The target is a STAS domain-containing protein from Rhodobacterales, and the sequence shown may be one domain of it. The site spans several strands, their adjoining loops and nearby helical residues, and the binder is an antibody Fv. All structures and binding effects here are model predictions, and experiments could give different results.

Target sequence: MTEPLVLQPKLDLPAAAPLAEALRGRLDGDVVLDGSQVTQIGALCLQVLLSAATSLRSKGHAMSLTNLSDKVVEQLAQMGFSPETLAEGRG

Starting design: VH: QVELVQSGAEVKKPGESLKISCKGSGYSFRGFKFGWVRQAPGKGLEWMGIILLLVSFIRYSPSFQGQVTISADKSISTAYLQWSSLKASDTAMYYCATSRIYSRYFKYWGQGTLVTVSS VL: DIALTQPASVSGSPGQSITISCTGTSSDIGGYNHVSWYQQHPGKAPKLMIYDVSDRPSGVSNRFSGSKSGNTASLTISGLQAEDEADYYCSSLANSAYIFVFGGGTKLTVL

Modelled complex:
């Protein structure tokens, strides 16, 4: 039932609106994000993910961020997040 | 320290059901994924499937789809592998493995559960 | 139906370097940087030695290194030691982010 949402390679400023649109249709259940192609995450896309995670948690649903490279995990850490804290909506 | 402890060895007959377990200890495994691997005697490793404990997500390797059931009880950090009707060809060592959901690999491995199915 | 091809066996003398190959397709090794290598001693569970093609987990000797070129990944063990004698399996994502496959395994003998 749950199909992963495959994230774009560059989650930069132009990607924020498409990402928000894709997530808006998925807030009624658990979300699996496939990060296998991601090379960078910008601040606006980070905020979109945090907002979706917070909304999911308020509805009793979970978000999981999967298949990240160590480089992307380090980018998140530089912005103050682990993949887990981002997925939980905690900033 | 992350540790996985699997249930003990099983000797079964064809047609019997079986459920084996893999319990994580030392951590909360909420943000972890579990995988099951089969190794027939004298043979190589075969990927069976994965389960993410945080979300409702299970994925089977094609050759095992419909042949086994993977499940979990996240309240006790335990993953399960289950057959409704065992065959002699199910005789193998079964390993569970785990890592954090966001990773691309499996770092922590259980000791294995030997399942022997014979008349 | 994804299969990763490894040689059935390789051998080397103590102190030498050996390389184990793992050949797939553009749909697995060529298309992803998700190659892992596992070491398995007789009667023991597999141990992760290399992930993401070339990265080592903490606690794994720098004698173990990984690389890939095109559709072929390689594990190189330098300064070969008796305890390196084991079976070695490559693994990769294939076709989708959630299907993992193993190679057939390579038995390393230290002579």
């Amino acid at each position: 039932m749950t199909e992963p949402l495959v994230l774009q390679p560059k989650l930069d400023l132009p990607a924020a609106a498409p990402l928000a649109e894709a997530l808006r249709g998925r807030l009624d259940g658990d979300v699996v994000l496939d990060g296998s192609q991601v090379t960078q995450i910008g601040a606006l896309c980070l905020q979109v993910l945090l907002s979706a995670a917070t909304s999911l948690r308020s509805k009793g649903h979970a978000m999981s961020l999967t298949n990240l490279s160590d480089k992307v995990v380090e980018q998140l850490a530089q912005m103050g997040f682990s993949p887990e804290t981002l997925a939980e909506g905690r900033g | 320290q992350v540790e996985l402890v699997q249930s003990g060895a099983e000797v079964k007959k064809p047609g019997e059901s079986l459920k084996i377990s893999c319990k994580g200890s030392g951590y909360s495994f909420r943000g972890f994924k579990f995988g099951w691997v089969r190794q027939a005697p004298g043979k190589g490793l075969e990927w069976m499937g994965i389960i993410l404990l945080l979300v409702s997500f299970i994925r089977y390797s094609p050759s095992f789809q419909g042949q086994v059931t993977i499940s979990a009880d996240k309240s006790i950090s335990t993953a399960y592998l289950q057959w409704s009707s065992l065959k002699a060809s199910d005789t193998a060592m079964y390993y569970c493995a785990t890592s954090r959901i966001y990773s691309r690999y499996f770092k922590y491995w259980g000791q294995g559960t030997l399942v022997t199915v014979s008349s | 139906d994804i299969a990763l091809t490894q040689p059935a066996s390789v051998s080397g003398s103590p102190g030498q370097s050996i390389t184990i190959s793992c050949t797939g397709t553009s749909s697995d090794i060529g298309g992803y940087n998700h190659v892992s290598w596992y070491q398995q001693h007789p009667g023991k569970a597999p141990k992760l030695m290399i992930y993401d093609v070339s990265d080592r987990p903490s606690g794994v000797s720098n004698r173990f290194s990984g690389s890939k070129s095109g559709n072929t990944a390689s594990l190189t063990i330098s300064g070969l030691q008796a305890e390196d004698e084991a079976d070695y399996y490559c693994s990769s994502l294939a076709n989708s982010a959630y299907i993992f496959v193993f190679g057939g395994g390579t038995k390393l003998t230290v002579l």

Residues are numbered sequentially along each chain, not by an antibody scheme. Binder residues are marked heavy or light. Each mutant is made from and compared with the incumbent, the best design so far.

## Mutant 1: heavy Tyr102 to Glu

Heavy Tyr102, in CDR-H3, forms backbone hydrogen bonds with target Asn67 and Leu68 and rests against target Leu68, Val73, Pro83 and Glu84. Its mutation to Glu is strongly disfavored by the calculation. The mutant cannot be placed reliably on the target, so its contacts are unknown. A carboxylate probably suits this largely nonpolar patch poorly and may be repelled by target Glu84.

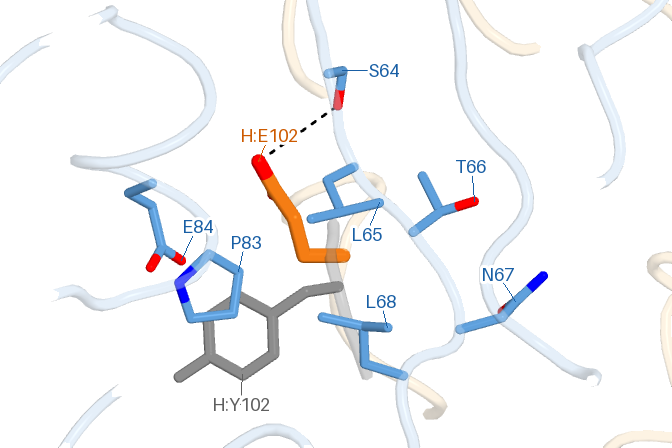
Heavy Tyr102 to Glu, with the old side chain in gray, the new one in orange and target residues including Leu68, Pro83 and Glu84 in blue. Here and below, any dashes link polar atoms that lie close in one sampled model; only those that persist from model to model count as bonds in the text.

## Mutant 2: heavy Val55 to Trp and Arg100 to Tyr, light Tyr51 to Arg and Ala97 to Gln

Heavy Val55 lies against target Asp30, Ala62 and Ser64, and heavy Arg100 forms a salt bridge with target Glu84. Light Tyr51 hydrogen-bonds to target Asp70, as the backbone of light Ala97 does to target Asn67. Changed together, they give a mutant that scores far below the incumbent. No dependable complex emerges. Crowding by the tryptophan or removal of the salt bridge could contribute, but no single mutation can be blamed.

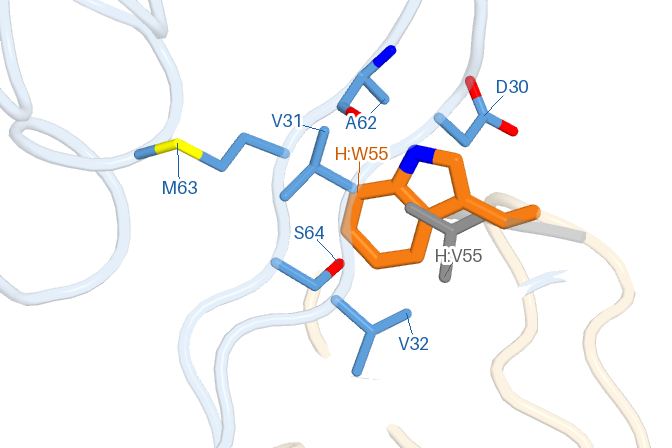
Heavy Val55 to Trp, overlaid on the earlier design's pose, near target Asp30, Val32, Ala62 and Ser64.

## Mutant 3: light His34 to Phe

Light His34, in CDR-L1, contacts target Ser36. Phe at this position is predicted to strengthen binding, and the mutant becomes the incumbent. The new ring meets the same serine, so the contacts do not explain the gain, although a less polar ring may be easier to bury.

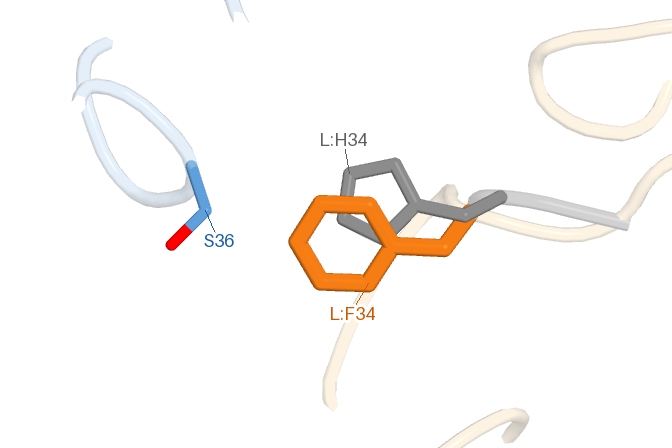
Light His34 to Phe beside target Ser36.

## Mutant 4: heavy Leu54 to Gln

In CDR-H2, heavy Leu54 leans on target Ala62. The Gln mutant scores about level with the incumbent and is not kept. Gln only grazes target Ala62 and Ser64, while heavy Leu52 gains contact with target Val32 and the heavy Ser56 backbone bonds to target Asp30. These small changes may offset one another.

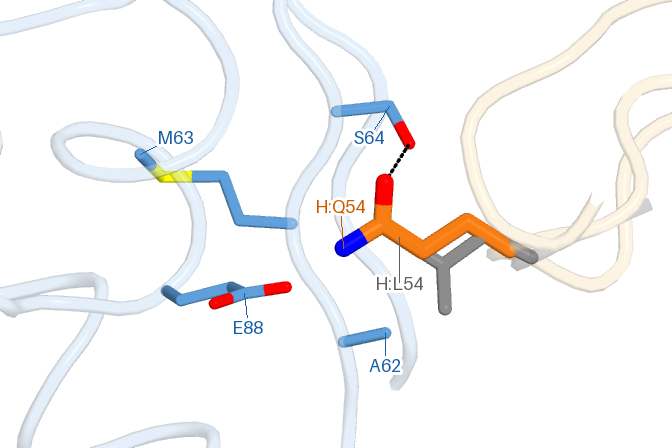
Heavy Leu54 to Gln near target Ala62, Met63 and Ser64.

## Mutant 5: heavy Ile101 to Asp

Heavy Ile101, in CDR-H3, sits against target Thr66. The calculation favors Asp, which is carried forward. The new residue hydrogen-bonds to target Ser64, suggesting that a compact polar group suits this hydroxyl-bearing strand better than a bulkier hydrocarbon does.

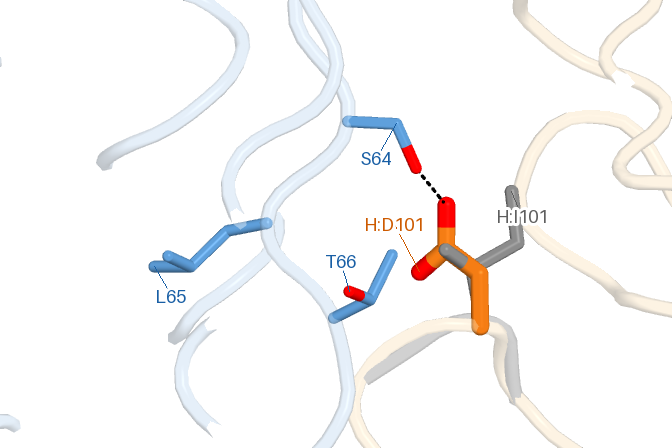
Heavy Ile101 to Asp alongside target Ser64, Leu65 and Thr66.

## Mutant 6: heavy Val55 to Thr, Asp101 to Val and Ser103 to Arg, light Tyr98 to Gln

In the incumbent, heavy Val55 touches target Asp30, Val32, Ala62 and Ser64, heavy Asp101 bonds to target Ser64, and heavy Ser103 just brushes target Asn67 and Leu68. Light Tyr98 covers target Pro4, Asp34 and Thr66, hydrogen-bonding to the last. The combination scores above the incumbent, and all four mutations are adopted.

Heavy Thr55 now supplies a hydrogen bond to target Ser64, heavy Val101 pairs its backbone with that of target Asn67, and heavy Arg103 forms a salt bridge with target Asp70. Light Gln98 hydrogen-bonds to target Thr66 and Asn67. That asparagine also gains contact with light Leu93 while losing light Phe34 and Ala97. Better polar and charge matching plausibly accounts for the gain, but the individual contributions cannot be separated.

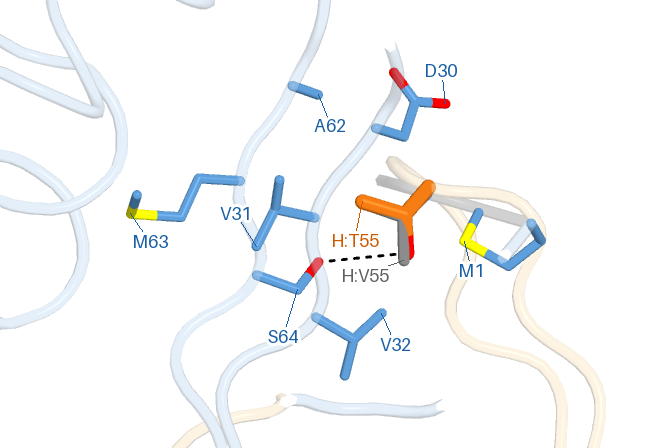
Heavy Val55 to Thr among target Asp30, Ala62, Met63 and Ser64.

## Mutant 7: heavy Leu52 to Asn

Heavy Leu52, in CDR-H2, makes a hydrophobic contact with target Val32. Mutation to Asn is predicted to weaken binding, so Leu stays. Asn hydrogen-bonds to target Ser64, while heavy Thr55 loses its own bond to that serine and light Gln98 loses its bond to target Thr66. The new hydrogen bond seems merely to replace an existing one, at the cost of nonpolar contact.

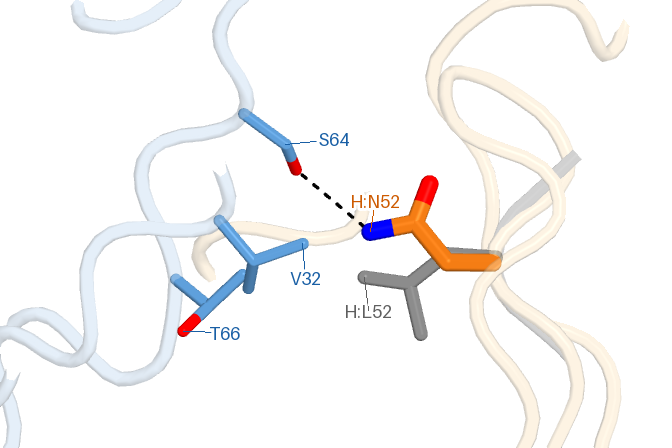
Heavy Leu52 to Asn with target Val32, Ser64 and Thr66.

## Mutant 8: heavy Leu54 to Ile

Heavy Leu54, still against target Ala62, is exchanged for its isomer Ile. Predicted binding is essentially unchanged, and the incumbent stands. Ile touches the same alanine, so the branching of this side chain appears to matter little.

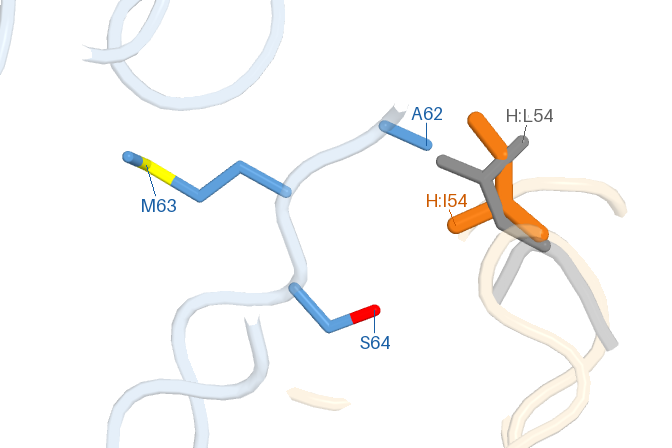
Heavy Leu54 to Ile next to target Ala62, Met63 and Ser64.

## Mutant 9: heavy Leu52 to Glu

This mutation puts an acidic side chain where heavy Leu52 meets target Val32. It is disfavored by the calculation. Like Asn, Glu bonds to target Ser64, and heavy Thr55 gives up that bond and trades contact with target Ala62 for Val32. Heavy Arg104 also loses its hydrogen bond to the target Ser36 backbone. The repeated pattern suggests that a polar residue here unsettles its neighbors.

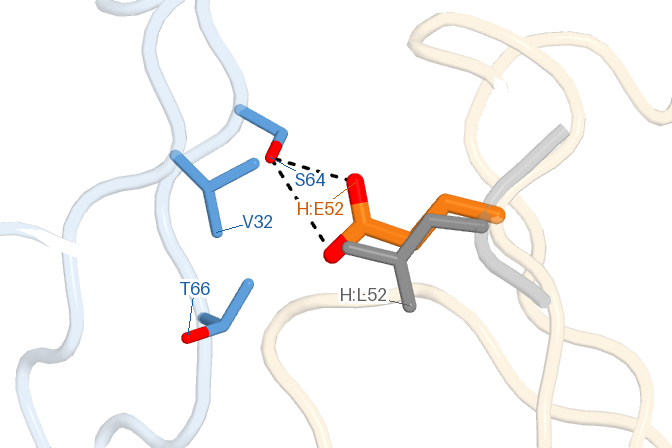
Heavy Leu52 to Glu facing target Val32, Ser64 and Thr66.

## Mutant 10: heavy Tyr102 to Arg

Arg replaces the heavy Tyr102 ring that lies across target Leu68, Val73, Pro83 and Glu84. The mutation is predicted to weaken binding greatly. Arg keeps the backbone hydrogen bonds and the contact with target Pro83, and even forms a salt bridge with target Glu84. However, packing against target Leu68 and Val73 disappears, as does that of heavy Arg100 against target Glu84. With both Glu and Arg disfavored, the likely requirement is an uncharged ring covering the nonpolar patch.

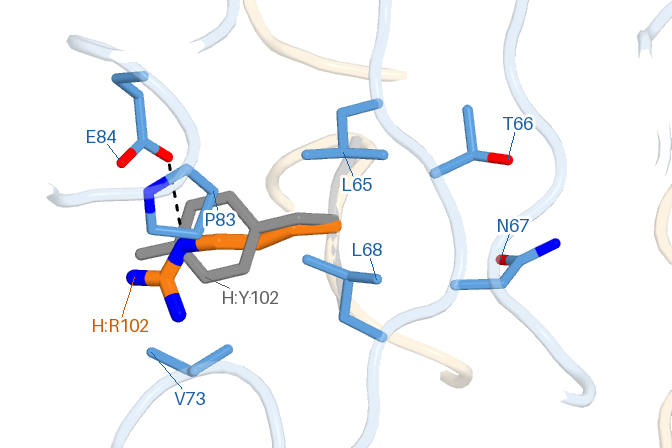
Heavy Tyr102 to Arg amid target Leu68, Val73, Pro83 and Glu84.

## Mutant 11: heavy Val101 to Leu

Heavy Val101 shares a backbone hydrogen bond with target Asn67. Lengthened to Leu, it gives a design that scores far below the incumbent. Leu presses against target Ser64 and lacks the backbone bond, and heavy Arg100 no longer lies snugly against target Glu84. The extra bulk probably displaces CDR-H3, which would also fit the earlier preference for Asp over Ile.

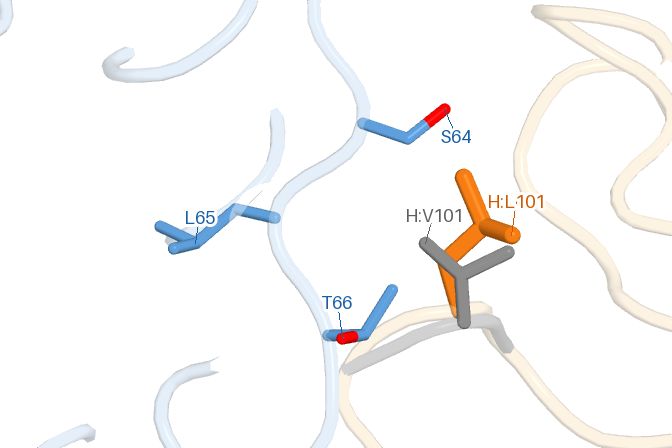
Heavy Val101 to Leu beside target Ser64, Leu65 and Thr66.

## Mutant 12: light Ser96 to Asp

Light Ser96, in CDR-L3, touches target Val6 and hydrogen-bonds to target Ser36 and Gln37. The calculation is about indifferent to Asp, and Ser is retained. Asp finds no lasting partner on the target, and the light Ala97 backbone takes over from light Gln98 in bonding to target Asn67. The serine's hydrogen bonds may be worth little because water can replace them.

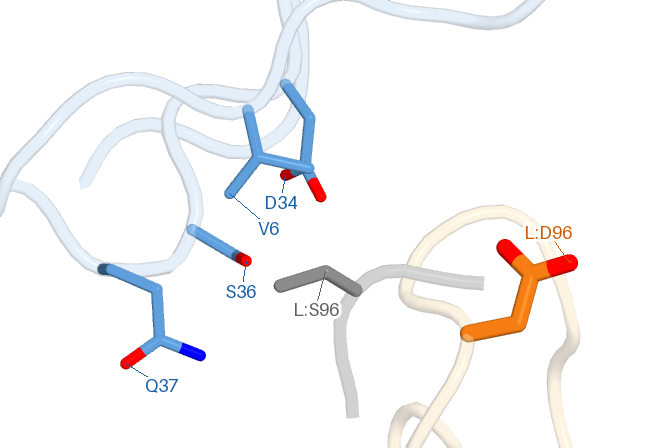
Light Ser96 to Asp near target Val6, Ser36 and Gln37.

## Mutant 13: light Ala97 to Tyr

Light Ala97 makes only glancing contact with target Asp34. The much larger Tyr is neither favored nor disfavored, and is not carried forward. Its ring reaches target Val6 and Asp34, where the cost of covering a carboxylate may cancel the benefit of added contact.

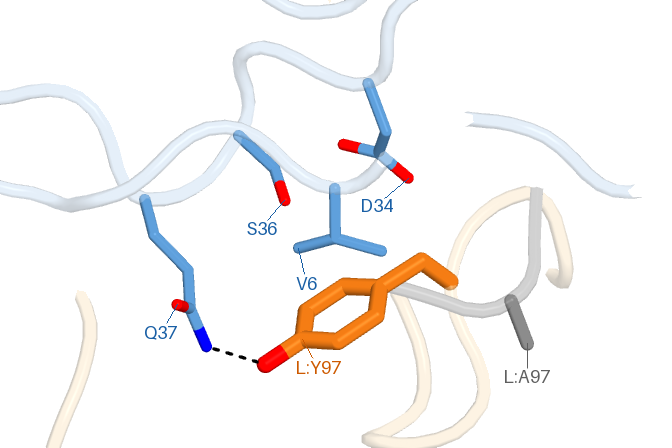
Light Ala97 to Tyr with target Val6 and Asp34.

## Mutant 14: heavy Thr55 to Phe, Phe57 to Leu and Arg100 to His, light Ser96 to Asn

Heavy Thr55 bonds to target Ser64 and touches target Asp30, Ala62 and Met63, while heavy Phe57 rests on target Met1, Pro4 and Val32. Heavy Arg100 pairs with target Glu84, and light Ser96 bonds to target Ser36 and Gln37. Together, the four mutations are strongly disfavored.

Heavy Phe55 contacts the same region without the hydrogen bond, heavy Leu57 scarcely reaches the target, heavy His100 offers target Glu84 a hydrogen bond in place of the salt bridge, and light Asn96 has no stable contact. The salt bridge from heavy Arg59 to target Glu3 also disappears, as does the contact of heavy Leu52 with target Val32. The heavy-chain losses are the likelier cause, though none is isolated.

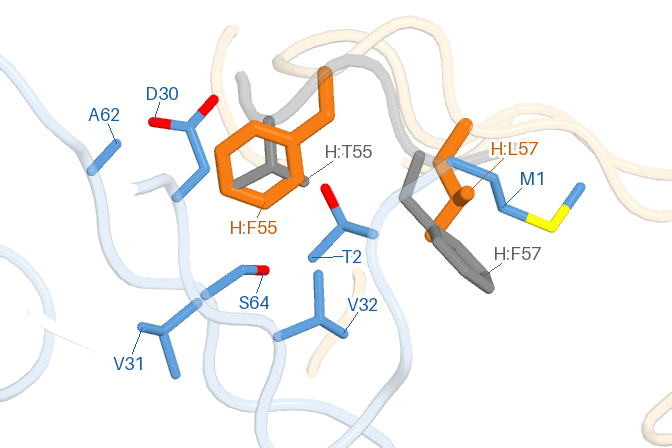
Heavy Thr55 to Phe and heavy Phe57 to Leu near target Met1, Asp30, Val32 and Ser64.

## Mutant 15: heavy Leu52 to Ser

Heavy Leu52, the partner of target Val32, is shortened to Ser. Binding is predicted to weaken sharply. Ser makes no consistent contact, and heavy Thr55 again exchanges target Ala62 for Val32 and loses its bond to target Ser64. A new salt bridge from heavy Arg30 to target Glu88 does not compensate. Ser may fare worse than Asn or Glu because it leaves a gap and offers the target no hydrogen bond in return.

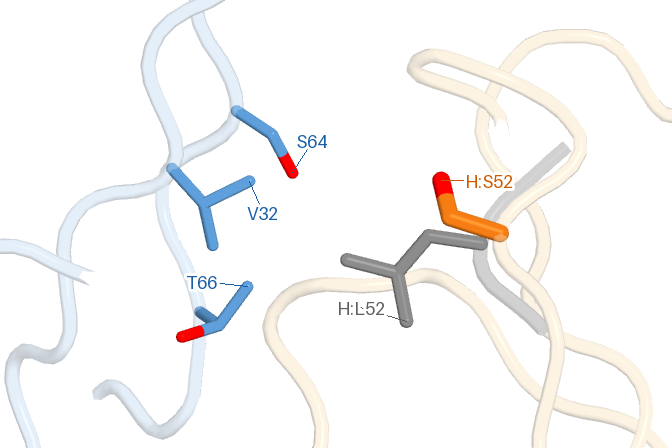
Heavy Leu52 to Ser opposite target Val32, Ser64 and Thr66.

## Mutant 16: heavy Leu54 to Glu

Glu introduces a charge where heavy Leu54 touches target Ala62. The mutant scores on a par with the incumbent, which remains in place. Glu keeps the alanine contact. Tolerance of Gln, Ile and Glu alike suggests a partly exposed position at the rim of the interface.

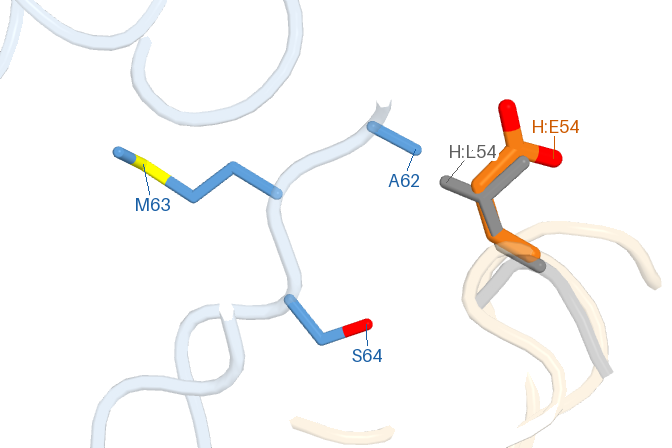
Heavy Leu54 to Glu alongside target Ala62, Met63 and Ser64.

## Mutant 17: light Ser96 to His

His takes the place of light Ser96, which contacts target Val6, Ser36 and Gln37. The calculation shows no clear preference, and Ser stays. His touches target Val6 but lacks the serine's hydrogen bonds, again implying that they contribute little.

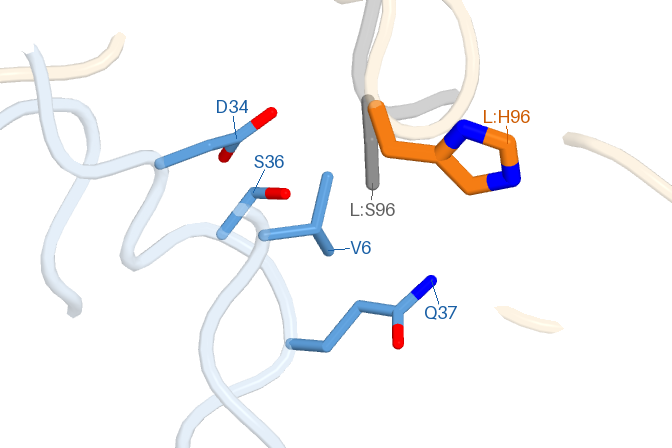
Light Ser96 to His beside target Val6, Ser36 and Gln37.

## The best design and what the predictions favor

Mutant 6 is the best design overall, scoring far above the start with a confidently predicted interface. It carries heavy Val55 to Thr, Ile101 to Val and Ser103 to Arg, together with light His34 to Phe and Tyr98 to Gln.

Final design: VH: QVELVQSGAEVKKPGESLKISCKGSGYSFRGFKFGWVRQAPGKGLEWMGIILLLTSFIRYSPSFQGQVTISADKSISTAYLQWSSLKASDTAMYYCATSRVYRRYFKYWGQGTLVTVSS VL: DIALTQPASVSGSPGQSITISCTGTSSDIGGYNFVSWYQQHPGKAPKLMIYDVSDRPSGVSNRFSGSKSGNTASLTISGLQAEDEADYYCSSLANSAQIFVFGGGTKLTVL

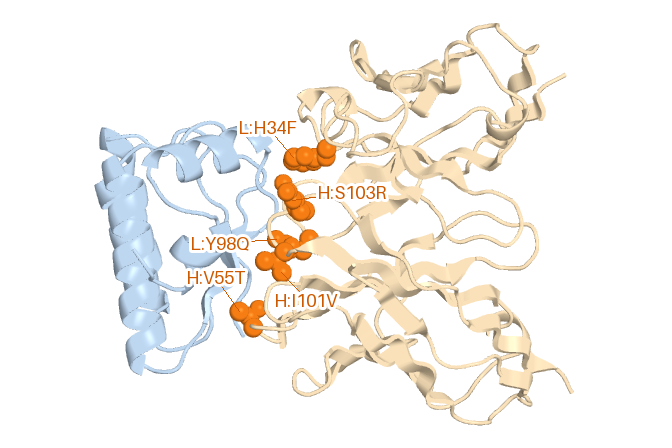
The final complex, with the target in pale blue, the binder in pale orange and side chains that differ from the start as orange spheres.

The predictions favor a CDR-H3 whose backbone pairs with target Asn67 and Leu68, with a compact residue at heavy position 101 and Tyr at heavy position 102 covering target Leu68, Val73 and Pro83. In CDR-H2 they favor hydrophobic heavy Leu52 against target Val32. At light position 34, beside target Ser36, Phe is preferred to His.

Around this core, the favored design matches target Glu84 and Asp70 with heavy Arg100 and Arg103, offers target Ser64, Thr66 and Asn67 hydrogen bonds from heavy Thr55 and light Gln98, and lays aromatic heavy Phe57 over target Pro4 and Val32. Support for these residues is less direct, since they change only in combination.

Heavy position 54 and light positions 96 and 97 accept the substitutions tried, with no predicted gain. The changes to avoid are a charged residue at heavy position 102, a polar one at heavy position 52 and added bulk at heavy position 101. In these predictions, a new hydrogen bond or salt bridge does not repay the loss of central nonpolar packing.